# Tuning a minibinder against pseudoazurin

The target is pseudoazurin from Pseudomonadota: MTLIQKTLLALTASCCLSPPVLAAEHVVRMLNAGDGGSMIFEPAFVHARPGDTVRFEPANTGHYVRSLATPAGVAPWNSQEDQPYAATLDQPGLYFYVCPPHLMMGMIGLIQVGEASNRDAVSEIMKSSKGRMYSNSQRVDELLGQVR

The starting design is an 85-residue minibinder: MLKKILKYFEKSQLIYLKDKKKYKKILKKFSLEDLEELEKIFKINIKNFIEDTKDDLSEKQMETHLRGFSELLELVKEEIEKKKQ

The two are predicted to dock like this:
């Protein structure tokens, strides 16, 4: 091996020795009552990186997850009632989701993966959902206010 | 007034109405106008619930979710009838 080949191998090995950015798992609990009130995803806002996962855990009965807006190319979420649900967060953007039986009580959540390039489209959908809520509709504004 | 009963109901929605006497006592304090508004809120939300869940939930699952709502709506209708007499 030449000195140049040893130098090139050291450079590639240094790149391989850099700590990998490990994917994180974000756990979101589905609750009848939590710190943010009744009928809540906890946490209600998640800031994630592309490649992370989210796992929805039913802590009480009667909950599931349906996405109402996702980045382009993302299959819609529609879990089964009382079942855990997991998704990979590969596409940057905002993921807006609800618990359908409790949308009327503002059971909503928002995940931001990287840059929120779809913010305007998702904001329109979130604001239109306020009309379906007899309570807790201010959660829409609170979630949107957390977008970075 | 409406916020108080809706908040009380939210805390108990996943179970059927266990404290009908307490709900009846609360509803007696409502004006006819407020009771009619509450009736409209429940009817609209039941309609929206069915629209939102009919493709996901069985009829039995939907009935389970709506039991407390339906029981409270019945109490509201009873109090409306009493106040109209």

Every structure here is computed, and the effect of each swap is inferred from the modelled interface rather than measured.

## 1. What do N48R and T53Y do to the starting design?

Predicted binding is sharply reduced. Originally, binder Asn48 rests against target Arg132, and binder Thr53 against target Pro100 and Pro101. The mutant cannot be placed reliably, so its contacts are unknown. A tyrosine may be too bulky beside the prolines, or a new arginine may repel Arg132. The starting design remains the reference, the best design so far and the base for the next mutant.

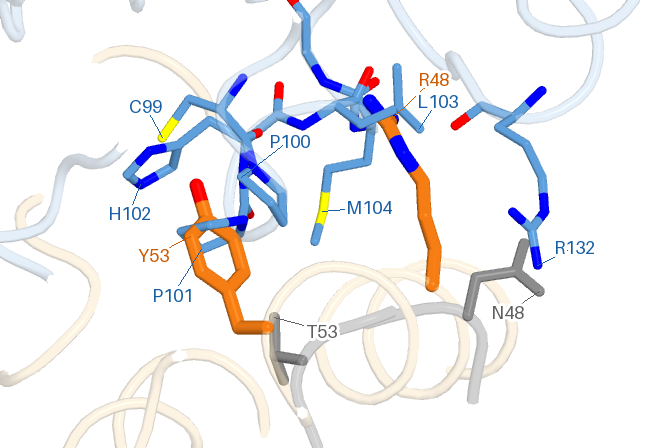
T53Y and N48R laid onto the earlier pose near target Pro100, Pro101 and Arg132, with old side chains gray, new ones orange and target residues blue. These views use one predicted model apiece and draw its polar contacts as dashes; the text follows the consensus of the predictions, so the two can differ.

## 2. How does the design respond to L14A and F49M?

It makes a predicted gain. On binder helix 3, Met49 covers target Pro101 and Met104 just as phenylalanine did, and its flexible chain may fit that nonpolar patch more comfortably. In a binder loop, Leu14 only grazed target Met39, and Ala14 has no steady partner. Nearby, binder Gln13 gains a hydrogen bond to target Asn32. Either swap could be responsible, and both enter the new reference.

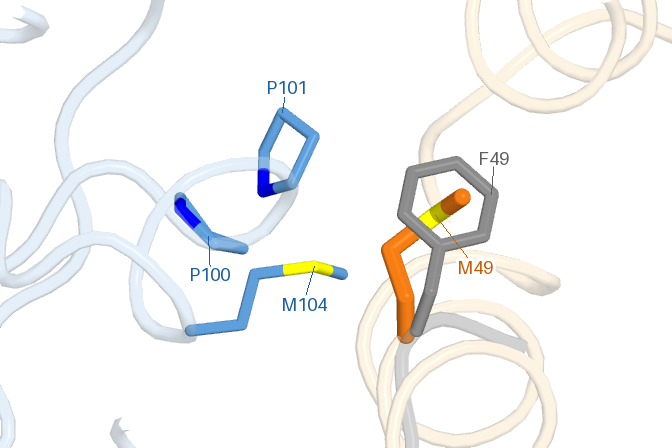
F49M beside target Pro100, Pro101 and Met104.

## 3. What comes of M49Q and Q61H?

The predicted effect is negative, so neither swap is kept. Binder Gln49 still touches target Pro101 and Met104 and adds a hydrogen bond to the proline's backbone, but it puts a polar amide on a greasy surface. On binder helix 4, Gln61 hydrogen-bonded to target Glu81, which His61 hardly reaches. Either cost might outweigh the new bond.

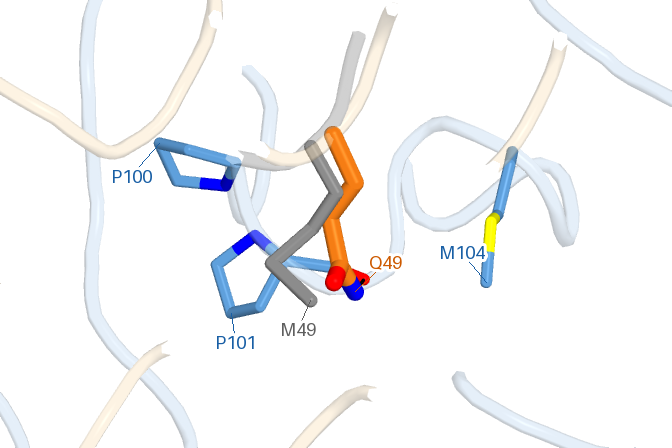
M49Q with target Pro100, Pro101 and Met104.

## 4. Where do N45S, Q61R and F69H lead?

Predicted binding is improved. Binder Arg61 turns the hydrogen bond with target Glu81 into a salt bridge. Binder His69 preserves the old ring's packing against target Met104, Met105 and Tyr134 while adding a hydrogen bond to the tyrosine. The smaller binder Ser45 still meets Met104 and Tyr134, and binder Phe42 now joins in against Tyr134.

Adding polar partners while retaining the packing around Tyr134 is a plausible explanation, though no single swap can take the credit. All three carry forward into the reference.

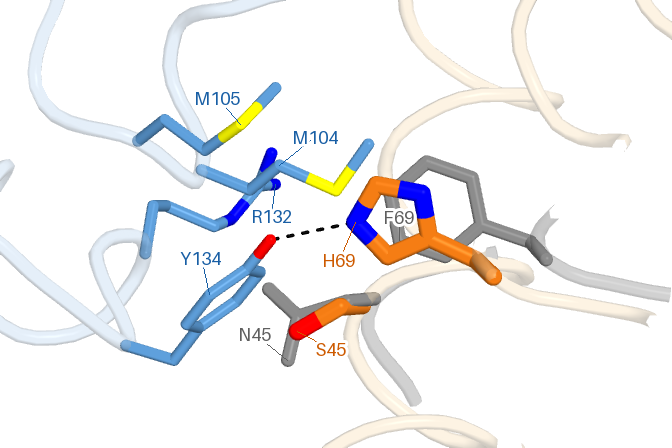
F69H and N45S among target Met104, Met105, Arg132 and Tyr134.

## 5. What happens with L6A, F9V and K40R?

The result is a large predicted loss. On binder helix 1, Leu6 leaned on target Tyr134, which Ala6 merely brushes. Binder Val9 makes firmer contact with that ring than Phe9 did, apparently without making up the difference. Binder position 40 has no lasting target contact as lysine or arginine. Farther away, binder Leu57 lets go of target Tyr64. The reference stands.

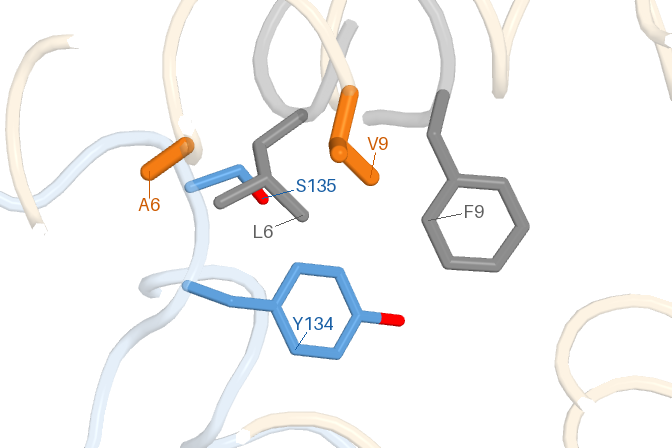
L6A and F9V near target Tyr134 and Ser135, with the old binder laid onto the new pose.

## 6. How do A14S, N48E and H69R fare together?

They reduce predicted binding and are dropped. Binder Glu48 forms a salt bridge with target Arg132, where asparagine simply made contact. However, binder Arg69 trades histidine's contacts with target Met104, Met105 and Tyr134 for a hydrogen bond to the backbone of target Pro101, and binder Ser14 loses the contact with Met105 that Ala14 now makes in the reference. The lost packing probably counts for more than the new charge pair.

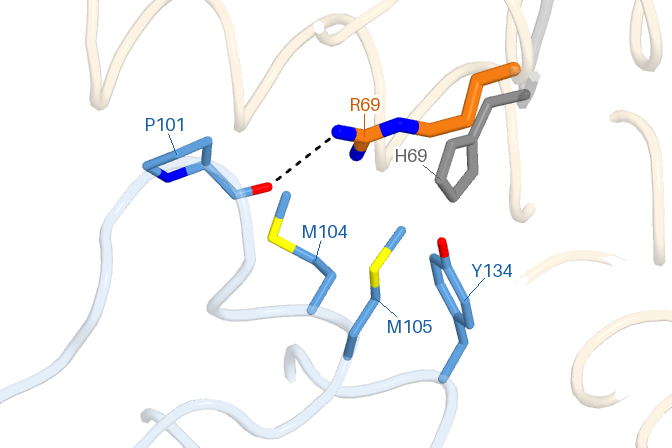
H69R alongside target Pro101, Met104, Met105 and Tyr134.

## 7. What if L6A is paired with Y23H?

This mutant shows a predicted loss. Position 23, on binder helix 2, makes no steady target contact before or after. Binder Ala6 gives up leucine's hold on target Tyr134, and binder Phe42 also leaves that ring, although binder Phe9 moves in. Shortening Leu6 looks the likelier cause, but an indirect effect of Y23H cannot be excluded.

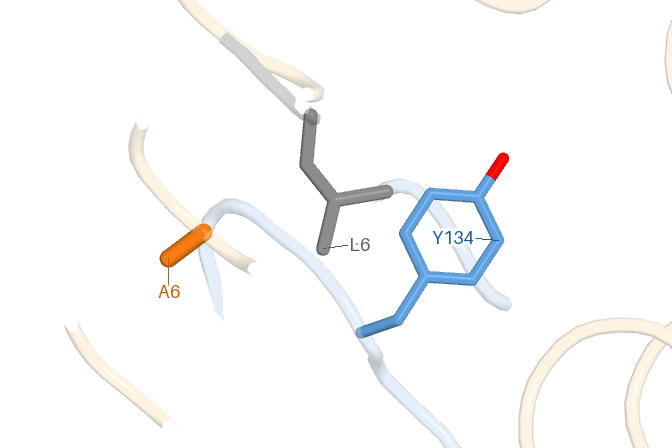
L6A beside target Tyr134, with the old binder overlaid on the new pose.

## 8. What is the effect of E10K and F42H?

The predicted effect is strongly negative. Binder Glu10 made hydrogen bonds to target Ser135 and Asn136, plus a backbone hydrogen bond with target Ser38, whereas Lys10 only skims the surface. Binder His42 fails to keep phenylalanine's contact with target Tyr134. The binder shifts, and its His69 loses the hydrogen bond to that tyrosine. Disturbing neighboring anchors together may explain the size of the drop.

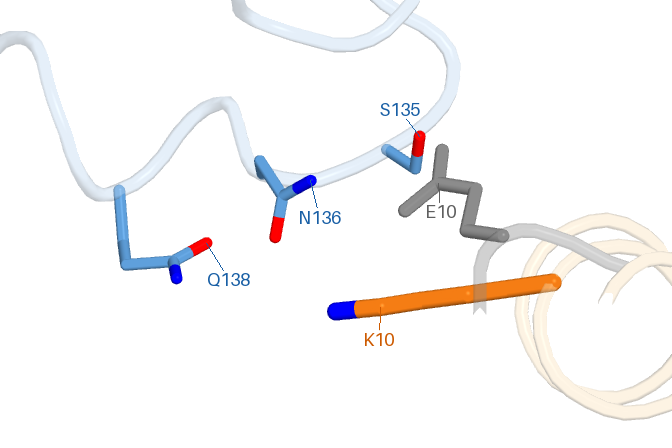
E10K near target Ser135, Asn136 and Gln138, with the old binder laid onto the new pose.

## 9. How do D56Q, L57D and H69Y play out?

Predicted binding falls steeply. No trustworthy pose emerges, leaving only the old contacts as clues. Binder Asp56 formed a salt bridge with target Arg66 and hydrogen bonds to target Tyr64 and Asn78. Binder Leu57, in the following loop, lay against Tyr64 and target Glu81, where an aspartate could be repelled. Tyrosine might also crowd the space that binder His69 occupied.

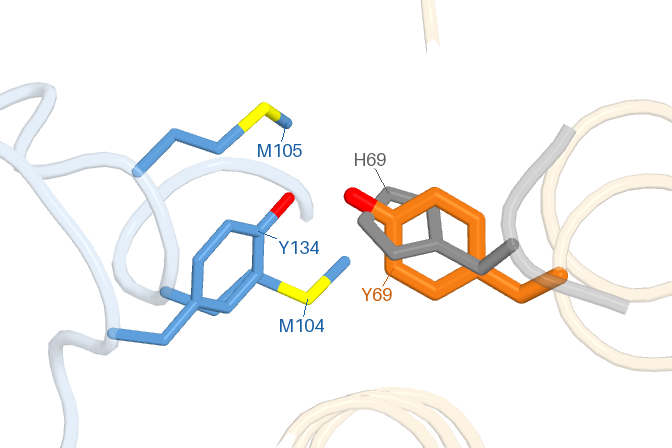
H69Y laid onto the earlier pose beside target Met104, Met105 and Tyr134.

## 10. What do E10D and S45F bring?

They bring a predicted loss. Binder Asp10 retains glutamate's charge but loses the bonds to target Ser38, Ser135 and Asn136, suggesting that reach matters here. Binder Phe45 extends serine's footprint on target Met104 and Tyr134 to Arg132 and Met133, yet binder Phe42 comes off Tyr134. A broader contact at one position need not help the whole interface.

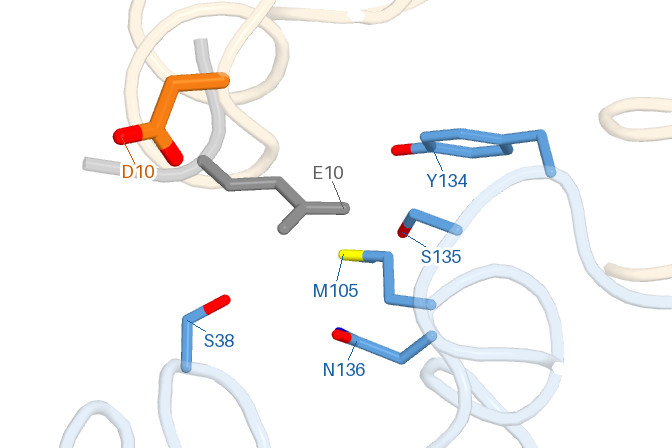
E10D with target Ser38, Ser135 and Asn136.

## 11. What follows from A14S and H65S?

Predicted binding is greatly reduced. On binder helix 4, His65 sat against target Gly62 and Pro101 and hydrogen-bonded to target Glu81. Ser65 keeps the latter two partners but loses Gly62. Binder Ser14 leaves target Met105 and bonds to target Asn32 and Thr61. The pose moves, separating binder Phe42 from target Tyr134, so the new hydrogen bonds may come at the price of a poorer overall fit.

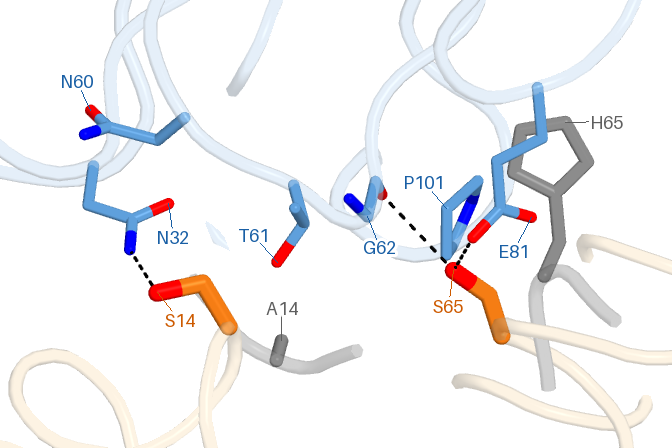
H65S and A14S near target Asn32, Thr61, Gly62, Glu81 and Pro101, with the old binder overlaid on the new pose.

## 12. How does a mutant with S45A and D56R compare?

Predicted binding is essentially unchanged, and the reference stays. Binder Ala45 touches target Met104 and Tyr134 as serine did, so the hydroxyl seems dispensable. Binder Arg56 loses aspartate's salt bridge to target Arg66, but lies along target Tyr64, Asn78 and Gln80 and bonds to the backbone of Asn78 and Ser79. Meanwhile binder Asp55 takes over the bridge to Arg66, which may be why the charge reversal is tolerated.

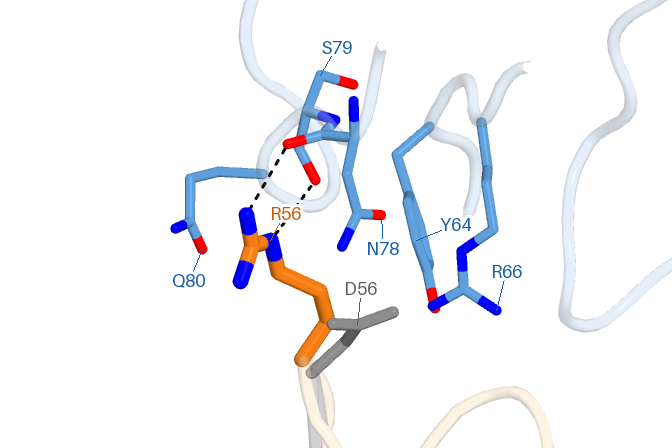
D56R among target Tyr64, Arg66, Asn78, Ser79 and Gln80.

## 13. What about Q13I, S45N and R61Q?

A large predicted loss follows. Binder Ile13 cannot make glutamine's side-chain hydrogen bond, and the link to target Asn32 disappears. Binder Gln61 touches target Glu81 without arginine's salt bridge. Binder Asn45 retains serine's partners, target Met104 and Tyr134, but binder His69 detaches from the tyrosine. The larger residue at 45 might interfere with His69, though this mutant cannot separate that from the other losses.

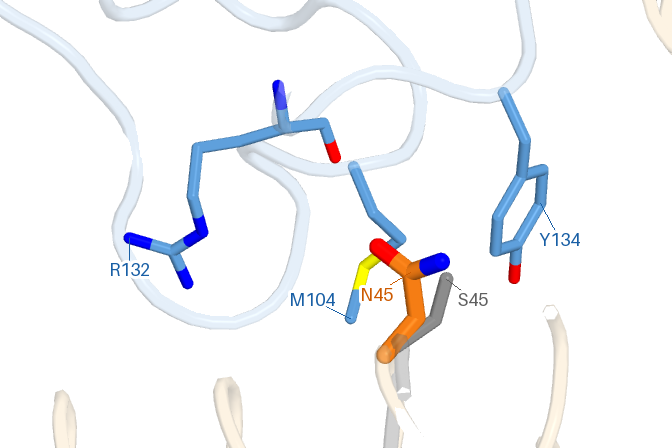
S45N next to target Met104, Arg132 and Tyr134.

## 14. Where do M49F, D52N and R61M take the design?

Predicted binding ends up far below that of the reference, and the mutant has no dependable pose. Two swaps remove charges that formed salt bridges, from binder Asp52 to target Arg132 and from binder Arg61 to target Glu81. The third restores phenylalanine where binder Met49 met target Pro101 and Met104. Since the starting design docks with Phe49, the missing charges are the stronger suspects.

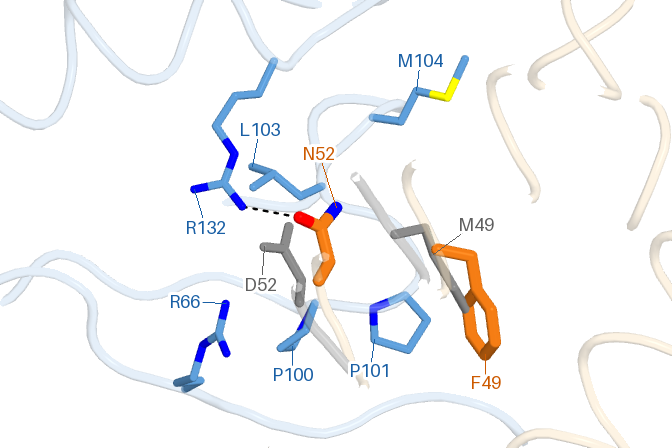
D52N and M49F with target Arg66, Pro101, Met104 and Arg132.

## 15. What results from S45N, M62K and H69Y?

The predicted effect is heavily negative, with the mutant's placement too uncertain to read contacts. Binder Met62 had no stable target partner, while binder Ser45 and His69 shared target Met104 and Tyr134. Enlarging both could overfill that site. Both mutants carrying H69Y lack a reliable pose, which casts suspicion on the swap without isolating it.

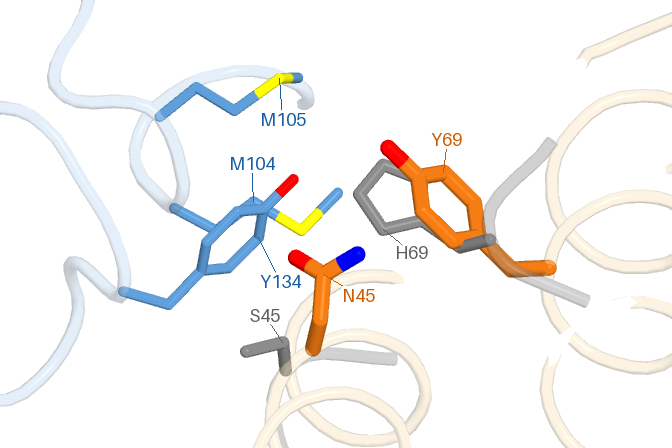
H69Y and S45N laid onto the earlier pose near target Met104, Met105 and Tyr134.

## 16. How do E10I, F42M and D56S affect things?

They cut predicted binding substantially. Binder Ile10 loses glutamate's hydrogen bonds and only grazes target Ser38. Binder Ser56 holds on to target Tyr64, but drops target Asn78 and replaces the salt bridge to target Arg66 with a hydrogen bond. Although binder Met42 still reaches target Tyr134, the pose shifts and binder Leu6 and Ser45 leave that ring. The polar anchors may help keep the nonpolar contacts aligned.

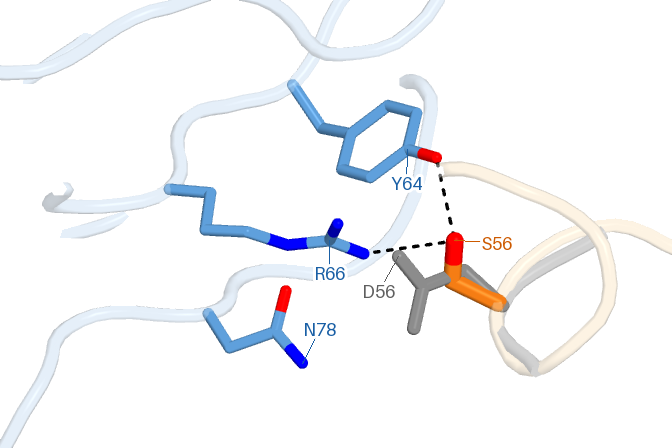
D56S beside target Tyr64, Arg66 and Asn78.

## 17. What do F42Y and S45T change?

They produce a large predicted loss. Binder Thr45 keeps serine's contacts with target Met104 and Tyr134, but binder Tyr42 no longer sits on Tyr134 as phenylalanine did. Binder Ile41 also leaves the ring, and binder Glu10 loses its bond to target Asn136. The swaps add only a hydroxyl and a methyl group, suggesting that this region has little room for adjustment.

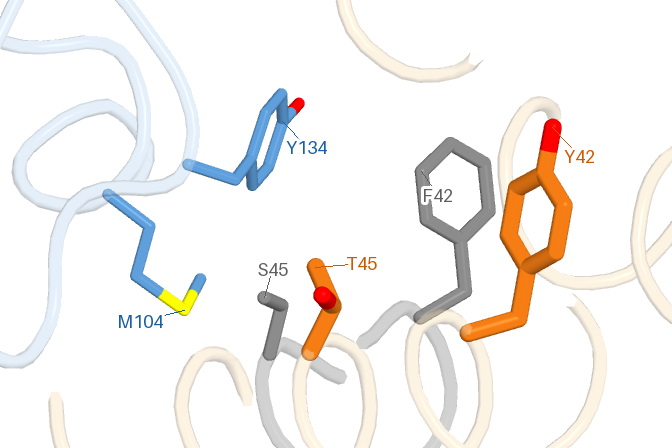
S45T and F42Y near target Met104 and Tyr134.

## What does pseudoazurin want from a binder?

The best design is mutant 4, which carries L14A, N45S, F49M, Q61R and F69H. Its modelled interface is confident, and its predicted binding is greatly improved over the start.

Its sequence is: MLKKILKYFEKSQAIYLKDKKKYKKILKKFSLEDLEELEKIFKISIKNMIEDTKDDLSEKRMETHLRGHSELLELVKEEIEKKKQ

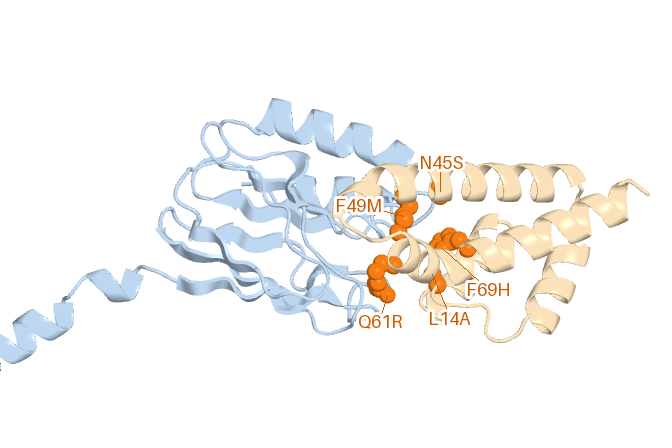
The final complex, with the target pale blue, the binder pale orange and side chains that differ from the start shown as orange spheres.

Every mutant combines swaps, so preferences at single positions are inferences. The predictions favor close packing around target Tyr134, Met104 and Met105. On the binder, that means sizeable nonpolar residues like Leu6, Ile41 and Phe42, a small serine or alanine at 45, alanine at 14, and a histidine at 69 that both packs and hydrogen-bonds. Over the target's Pro100 and Pro101 patch, they favor the binder's flexible Met49, compact Thr53 and His65 ring.

Around this core, the predictions favor matched polar partners: binder Glu10 reaching target Ser135 and Asn136, binder Gln13 meeting target Asn32, binder Asp52 pairing with target Arg132, and binder Arg61 with target Glu81. Target Arg66 appears content with an aspartate from either binder position 56 or 55.

The swaps to avoid, by these predictions, are those that shorten binder Leu6 or Glu10, strip charges from the salt bridges without a substitute, or add bulk at binder positions 45, 53 and 69. Even a new hydrogen bond or salt bridge tends to accompany a predicted loss when the packing around target Tyr134 is disturbed along the way.